The target is the copper chaperone CopZ from Methanobrevibacter: MDEKKINVVGMHCPSCVAAVELCMTDLDGVEEAKADLETNTVSVKYDSSKVTDDDLAGAVEEAGFKVE

The starting binder was a nanobody (VHH): QVQLVESGGGLVQAGGSLRLSCAASGRDFEIHIMAWFRRAPGKEREFVAAINSRKGLTYYTDSVKGRFTISRDHAKNTVSLQMNSLRPEDTAVYYCAARNRKISPDGLFQSWGQGTRVTVSA

Predicted structure:
Amino acid sequence: MDEKKINVVGMHCPSCVAAVELCMTDLDGVEEAKADLETNTVSVKYDSSKVTDDDLAGAVEEAGFKVE
Amino acid sequence: QVQLVESGGGLVQAGGSLRLSCAASGRDFEIHIMAWFRRAPGKEREFVAAINSRKGLTYYTDSVKGRFTISRDHAKNTVSLQMNSLRPEDTAVYYCAARNRKISPDGLFQSWGQGTRVTVSA
Repeated sequence: MDEKKINVVGMHCPSCVAAVELCMTDLDGVEEAKADLETNTVSVKYDSSKVTDDDLAGAVEEAGFKVE
Repeated sequence: QVQLVESGGGLVQAGGSLRLSCAASGRDFEIHIMAWFRRAPGKEREFVAAINSRKGLTYYTDSVKGRFTISRDHAKNTVSLQMNSLRPEDTAVYYCAARNRKISPDGLFQSWGQGTRVTVSA
């Protein structure tokens, strides 16, 4: 089980946090996603044999935000 | 496209409870997230609660946390909002919403119901 912290541009409200966390955890192989408005990051626990970095970035973009 | 139909709205006294229901239907629709929003008279629509479709994880706006519970039934493709300890400030039209993929920019939801009215009297 791998962990990664991703920089996410544009999160400013509770519904932004909900969108990012829920879009990411809906991926098969993501165990946990926790967004932090103070640092504009999301910390992800995932199975790298199932989920790629592109998949993680795609979920953030699907939620409507950008990865840096 | 998904069709969303809300039910369960009505008039209730402060301190009371209501349970809202939202049924989703549509061929070949894959719902990632379902949510409830509300619009109070003269105000903008605001987020209330959301639940993801695969794992059932939830997120609540602070003002309803501990009082409202979002839940879903996989088999029926429905989502419910149990509203307890209602306050006059909860008076609003409540909308069910769904996301199915990345067509919606800025965290927006693609599909919306017509809304169900909840009135909480003092």

Residues are numbered sequentially along each chain, not by an antibody scheme. All structures and binding outcomes here were computed, and none was tested by experiment.

The site was largely helical, with a nonpolar patch at target A18 and L22 and acidic side chains at target D26 and E62. The binder's I33, F47 and Y59 covered the patch. Its CDR2 loop lay against target T25 and D26, while CDR3 hydrogen-bonded to the backbone of target E62 and A63. Each design was compared with the baseline, the best design up to that point.

## Design 1: N52E

N52E put an acid in place of a CDR2 asparagine that only grazed target L22, T25 and D26. Predicted binding was weaker, and the starting design remained the baseline. No reliable pose emerged, but a longer, negatively charged side chain plausibly fitted poorly beside target D26.

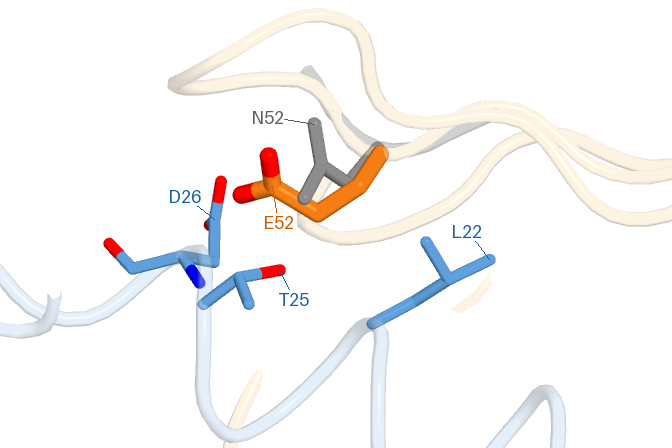
N52E laid onto the earlier pose, with the old side chain gray, the new one orange and target L22, T25 and D26 blue. Only one of the repeated predictions is pictured each time, with dashes for its possible hydrogen bonds; only those that persist from model to model count as bonds in the text.

## Design 2: S53W and R99V

S53W enlarged a CDR2 residue with no stable contact, and R99V replaced a CDR3 arginine that bonded to the backbone of target E62 and rested against A63. The pair was expected to hurt binding. The binder could not be placed with confidence. Valine's side chain cannot form hydrogen bonds, although the bulky tryptophan may also have mattered.

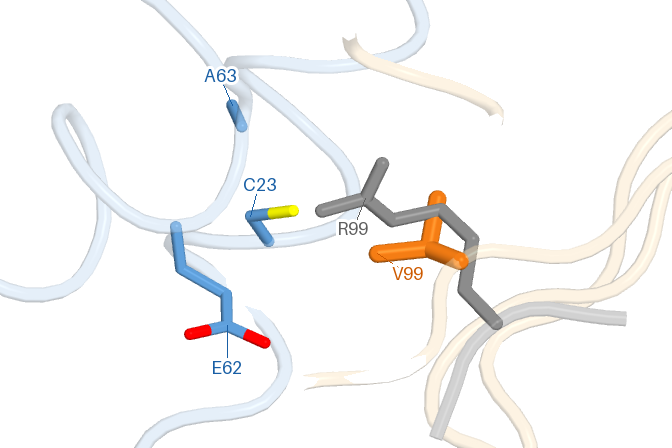
R99V with target C23, E62 and A63.

## Design 3: L57R

L57R changed a CDR2 leucine that lay against target T25. Predicted affinity increased, and this became the baseline.

R57 kept that contact and added a hydrogen bond to the backbone of target E31. Target D26 also gained a hydrogen bond from binder H32 and a salt bridge from R101. Arginine probably suited the position because its long stem can pack like leucine while its tip reaches a polar partner.

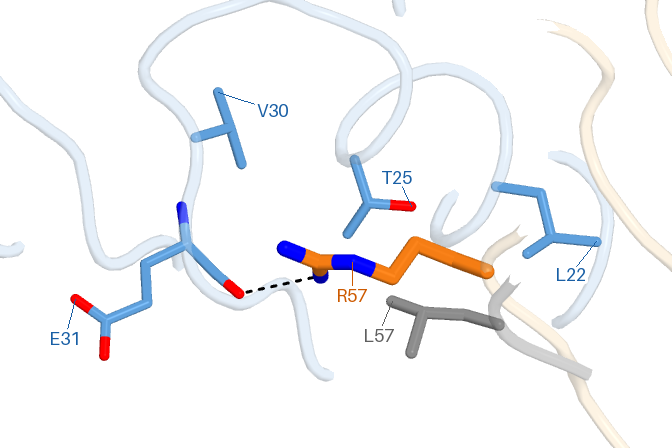
L57R with target L22, T25, V30 and E31.

## Design 4: A50L and Y59K

In CDR2, A50L enlarged a residue that just brushed target L22, while Y59K removed a ring spanning target V17, A18, E21 and L22. Predicted affinity decreased.

L50 reached target A18 and A19, and K59 formed a salt bridge with target E21 but left V17. Binder N52 traded hydrogen bonds to target L22 and T25 for one to D26, and binder H32 lost its bond. The new contacts apparently did not repay those disturbed.

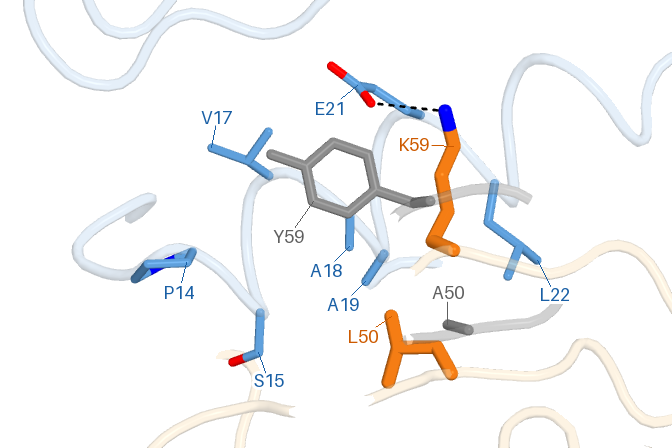
Y59K and A50L with target V17, A18, A19, E21 and L22.

## Design 5: P105L

P105L replaced a CDR3 proline in marginal contact with target G64. The result was weaker predicted binding.

L105 settled against target G64, and binder L108 met target S15. However, binder I103 left target E61, and the backbone bonds from binder D106 and G107 to target G64 and A63 disappeared. The larger side chain may have shifted the loop for too little return.

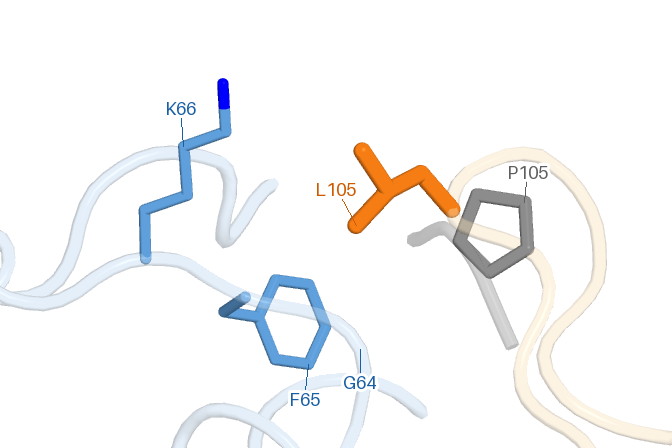
P105L with target G64, F65 and K66.

## Design 6: H32Y and I33L

H32Y and I33L altered CDR1, where the histidine touched target C23 and bonded to D26, and the isoleucine touched target L22. Together they were expected to hurt binding.

L33 contacted target A19 as well as L22, but Y32 found no lasting partner. Binder N52 lost its bond to target T25, and binder R54 and R101 lost theirs to target D26. These polar losses probably outweighed the gains.

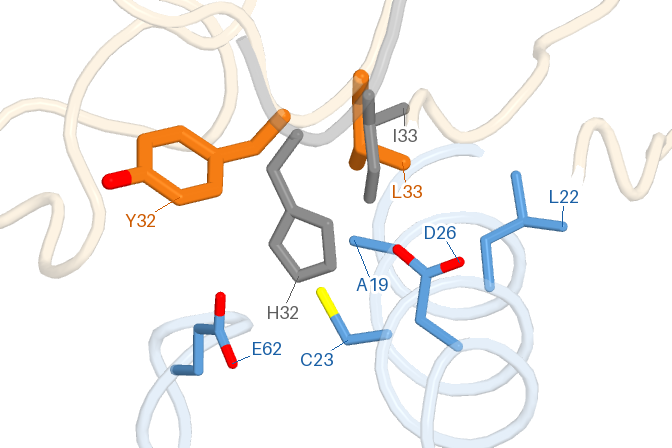
I33L and H32Y with target A19, L22, C23, D26 and E62.

## Design 7: Y59H

Y59H put a smaller, more polar ring where tyrosine covered target V17, A18, E21 and L22. Predicted affinity fell. With no dependable pose to inspect, one can only infer that histidine covered this stretch of helix less well.

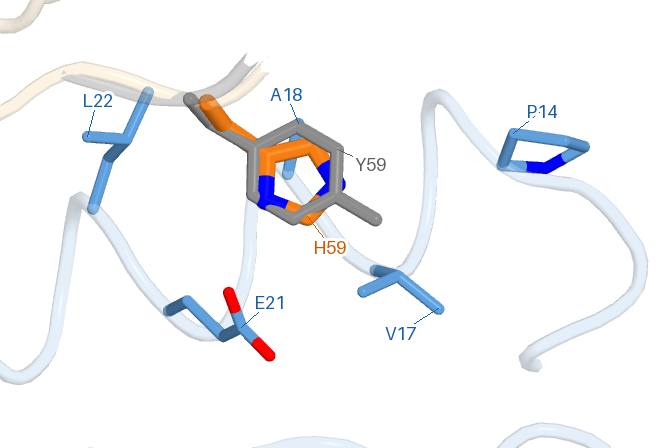
Y59H with target P14, V17, A18, E21 and L22.

## Design 8: Y59R

Y59R exchanged the same tyrosine, lying across target V17, A18, E21 and L22, for a flexible, positive side chain. Binding was predicted to be weaker, and the pose was uncertain. Alongside the histidine and lysine variants, this suggested that broad aromatic packing mattered more here than a charge complementary to target E21.

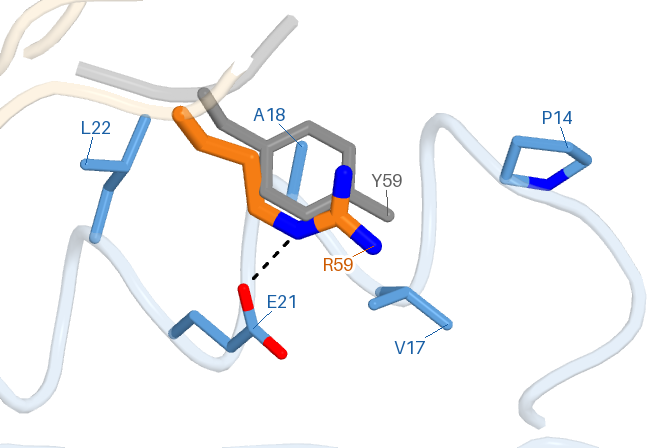
Y59R with target P14, V17, A18, E21 and L22.

## Design 9: I33L and N52Y

I33L reshaped a contact with target L22. N52Y replaced an asparagine that, in this baseline, bonded to target T25 and the L22 backbone and touched D26. Predicted affinity dropped, and no trustworthy pose was found. Tyrosine may have been too large for the asparagine's niche, though neither substitution was tried alone.

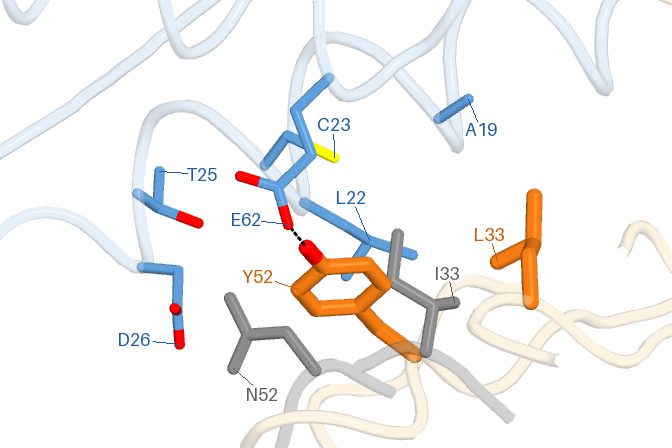
N52Y and I33L with target A19, L22, C23, T25 and D26.

## Design 10: N52Q and R99I

N52Q lengthened the amide bonded to target L22 and T25, and R99I removed the arginine bonded to the backbone of target E62 and A63. This combination was expected to hurt binding. Its placement remained unresolved, but disturbing two hydrogen-bonding anchors at once was a plausible cause.

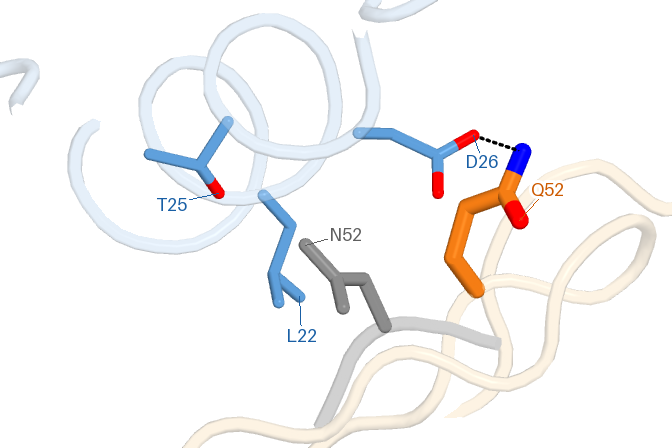
N52Q with target L22, T25 and D26.

## Design 11: H32L and K102R

H32L replaced the histidine contacting target C23 and D26, while K102R changed a CDR3 lysine that skimmed target E62. Predicted binding was stronger, and both substitutions joined R57 in the baseline.

L32 lay against target E62, whereas R102 had no consistent contact. Target D26 lost its salt bridge to binder R101 but gained hydrogen bonds from both the backbone and side chain of binder S53. This rearrangement may explain the gain, which cannot be assigned to either substitution alone.

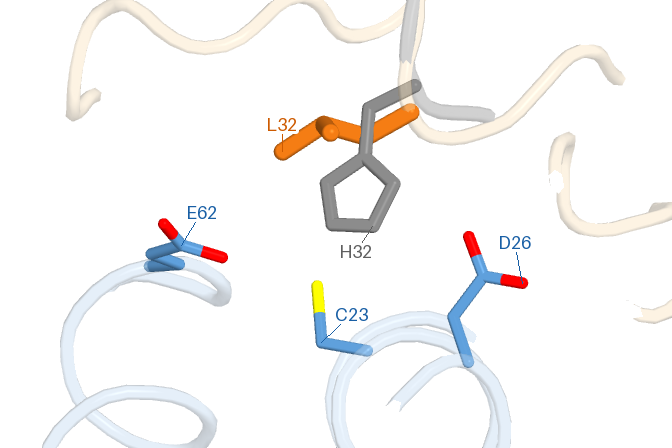
H32L with target C23, D26 and E62.

## Design 12: S53N and R101Y

S53N changed the serine now bonded to target D26, and R101Y removed an arginine now salt-bridged to target E62. Predicted affinity decreased.

N53 made no stable contact, and Y101 leaned on target D26. Binder R54 and K55 formed new interactions with that aspartate, but binder N52 lost its hold on target T25 and D26. Losing the serine's close fit, the charge pairing at target E62, or both probably accounted for the decline.

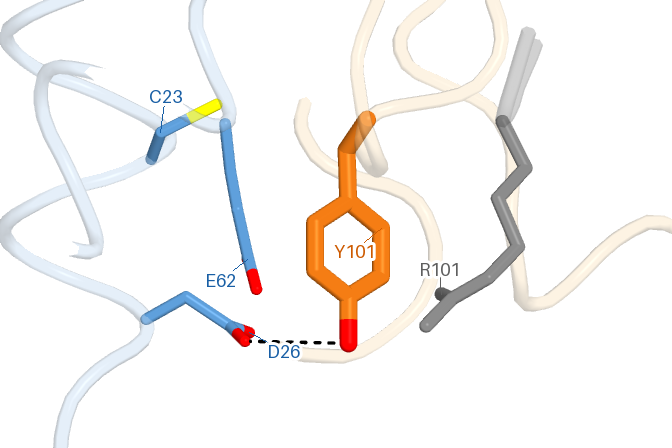
R101Y with target C23, D26 and E62, the old binder laid onto the new pose.

## Design 13: R99D and D106P

In CDR3, R99D reversed the charge of the residue bonded to target E62 and A63, and D106P altered one paired backbone to backbone with target G64. Predicted binding was far weaker.

No pose was reliable. Aspartate would likely repel target E62, while proline lacks a backbone NH and restricts loop shape, so either could have contributed.

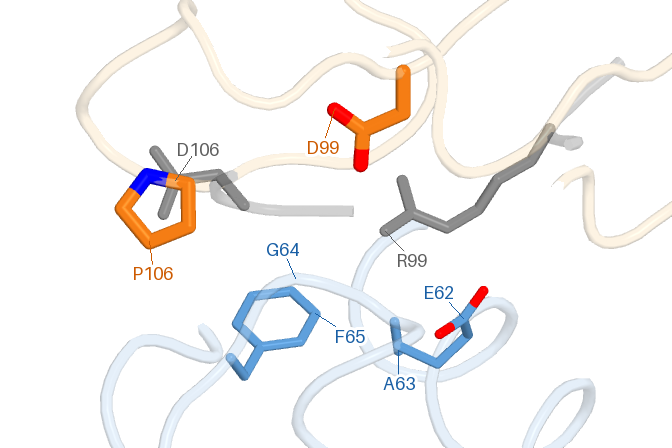
D106P and R99D with target E62, A63, G64 and F65.

## Design 14: L32G and R101P

L32G and R101P changed two partners of target E62, the leucine resting on it and the arginine salt-bridged to it. Predicted affinity fell sharply, leaving no well-defined pose. Besides removing those side chains, glycine may have loosened CDR1 and proline may have bent CDR3.

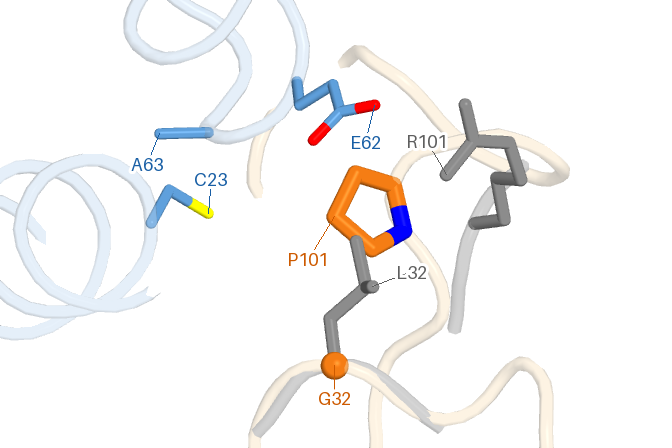
R101P and L32G laid onto the earlier pose, with target C23, E62 and A63.

## Design 15: P105S and L108I

P105S replaced the proline that grazed target G64, and L108I changed a CDR3 leucine without a regular partner. The pair was expected to help binding and was carried into the baseline.

S105 made no steady contact, but I108 nestled against target S15, C16 and F65, and binder I33 reached target C23. The backbone bonds to target G64 and A63 were lost, as with P105L. Here the added packing probably compensated, although the two substitutions were not separated.

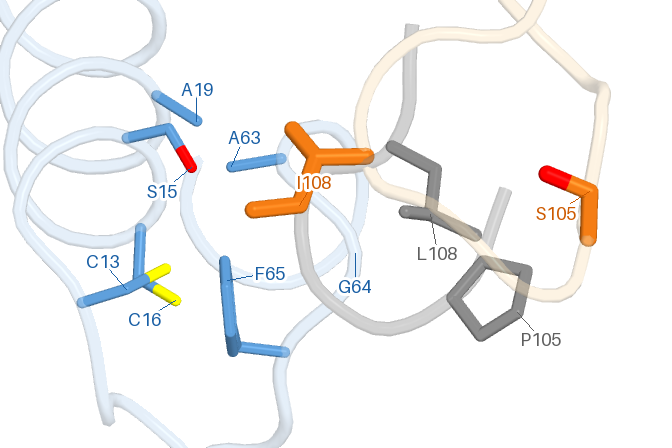
L108I and P105S with target S15, C16, A63, G64 and F65.

## Design 16: N52Q

N52Q, this time alone, added one methylene to the side chain contacting target L22, T25 and D26. Predicted binding was much weaker.

Q52 still bonded to the backbone of target L22 but switched its other bond from T25 to D26. Binder S53 lost its bonds to target D26, and binder I33 left target C23, though binder R54 gained a salt bridge. The extra length seemed to disrupt neighboring contacts despite the unchanged amide chemistry.

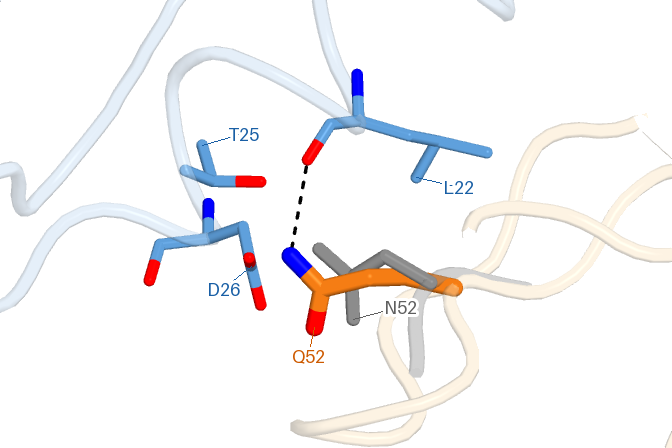
N52Q with target L22, T25 and D26.

## Design 17: I33V and S53W

I33V shortened the residue covering target A19, L22 and C23, and S53W replaced the serine bonded to target D26. A large decrease in predicted affinity followed.

V33 retained only target L22, and W53 had no stable partner. Binder N52 lost its bond to target T25, and binder R54 lost its backbone bond and packing with target D26. Both reduced nonpolar coverage and a displaced CDR2 were plausible causes.

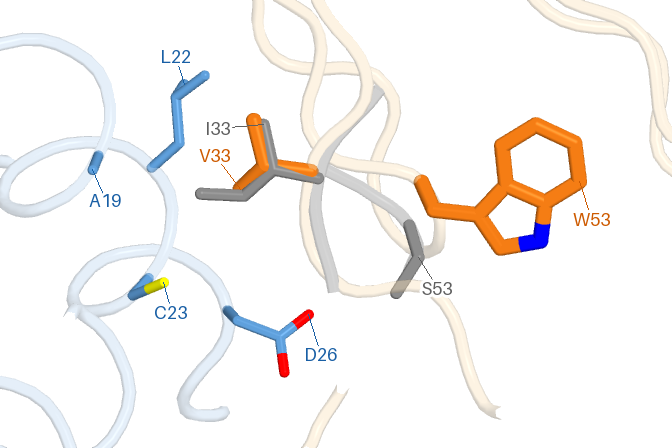
I33V and S53W with target A19, L22, C23 and D26.

## Design 18: N52Q and R99H

N52Q again extended the amide bonded to target L22 and T25, while R99H replaced the arginine contacting target E62 and A63. These were expected to hurt binding severely.

Q52 preserved the asparagine's contacts, and H99 bonded to target E62 but left A63. As with N52Q alone, binder S53 lost its bonds to target D26 and binder I33 left target C23. The repeated pattern pointed to glutamine disturbing its neighbors, while the histidine's share remained unclear.

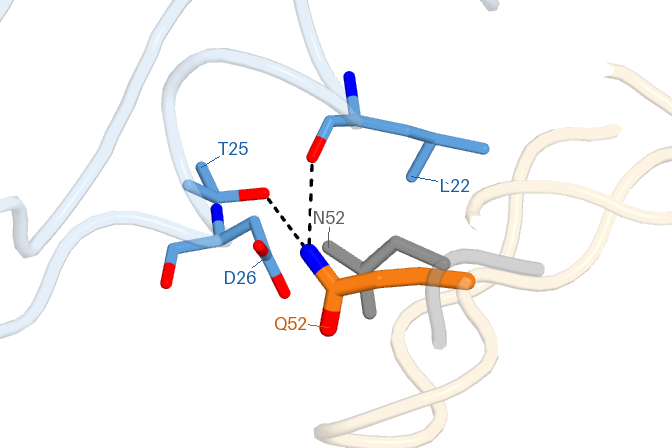
N52Q with target L22, T25 and D26.

## What the predictions favor

Design 15 was the best overall, combining H32L, L57R, K102R, P105S and L108I, with far stronger predicted binding than the start and a confidently modelled interface.

Its sequence was: QVQLVESGGGLVQAGGSLRLSCAASGRDFEILIMAWFRRAPGKEREFVAAINSRKGRTYYTDSVKGRFTISRDHAKNTVSLQMNSLRPEDTAVYYCAARNRRISSDGIFQSWGQGTRVTVSA

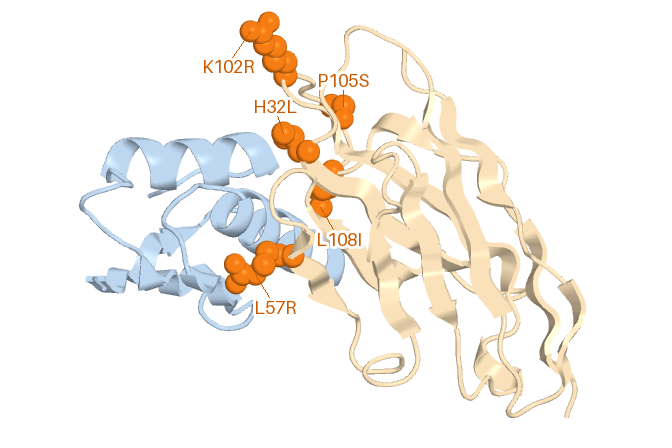
The final complex, with the target pale blue, the binder pale orange and side chains that differ from the start as orange spheres.

Around target T25 and D26, the predictions favor compact polar residues in CDR2: asparagine at 52 and serine at 53, supported by the backbones of R54 and K55. Longer basic side chains suit the surroundings, with binder K55 pairing with target D28 and binder R57 reaching the backbone of target E31. At target E62, the favored partners are binder R99 and R101, with L32 packed alongside.

Across the target surface from S15 to C23, the predictions favor aromatic and branched nonpolar residues: binder Y59, I33 and I108, with framework F37 and F47. The evidence for positions 32, 33, 53, 99, 101 and 108 came only from paired substitutions, and binder R102 and S105 were carried along without steady contacts.

The changes to avoid, by these predictions, are enlarging binder residues 52 or 53, swapping Y59 for histidine or a positive side chain, and stripping the arginines that face target E62. A new contact is worth judging by what it does to its neighbors, since even a new salt bridge often came with weaker predicted binding when the CDR2 hydrogen bonds were disturbed.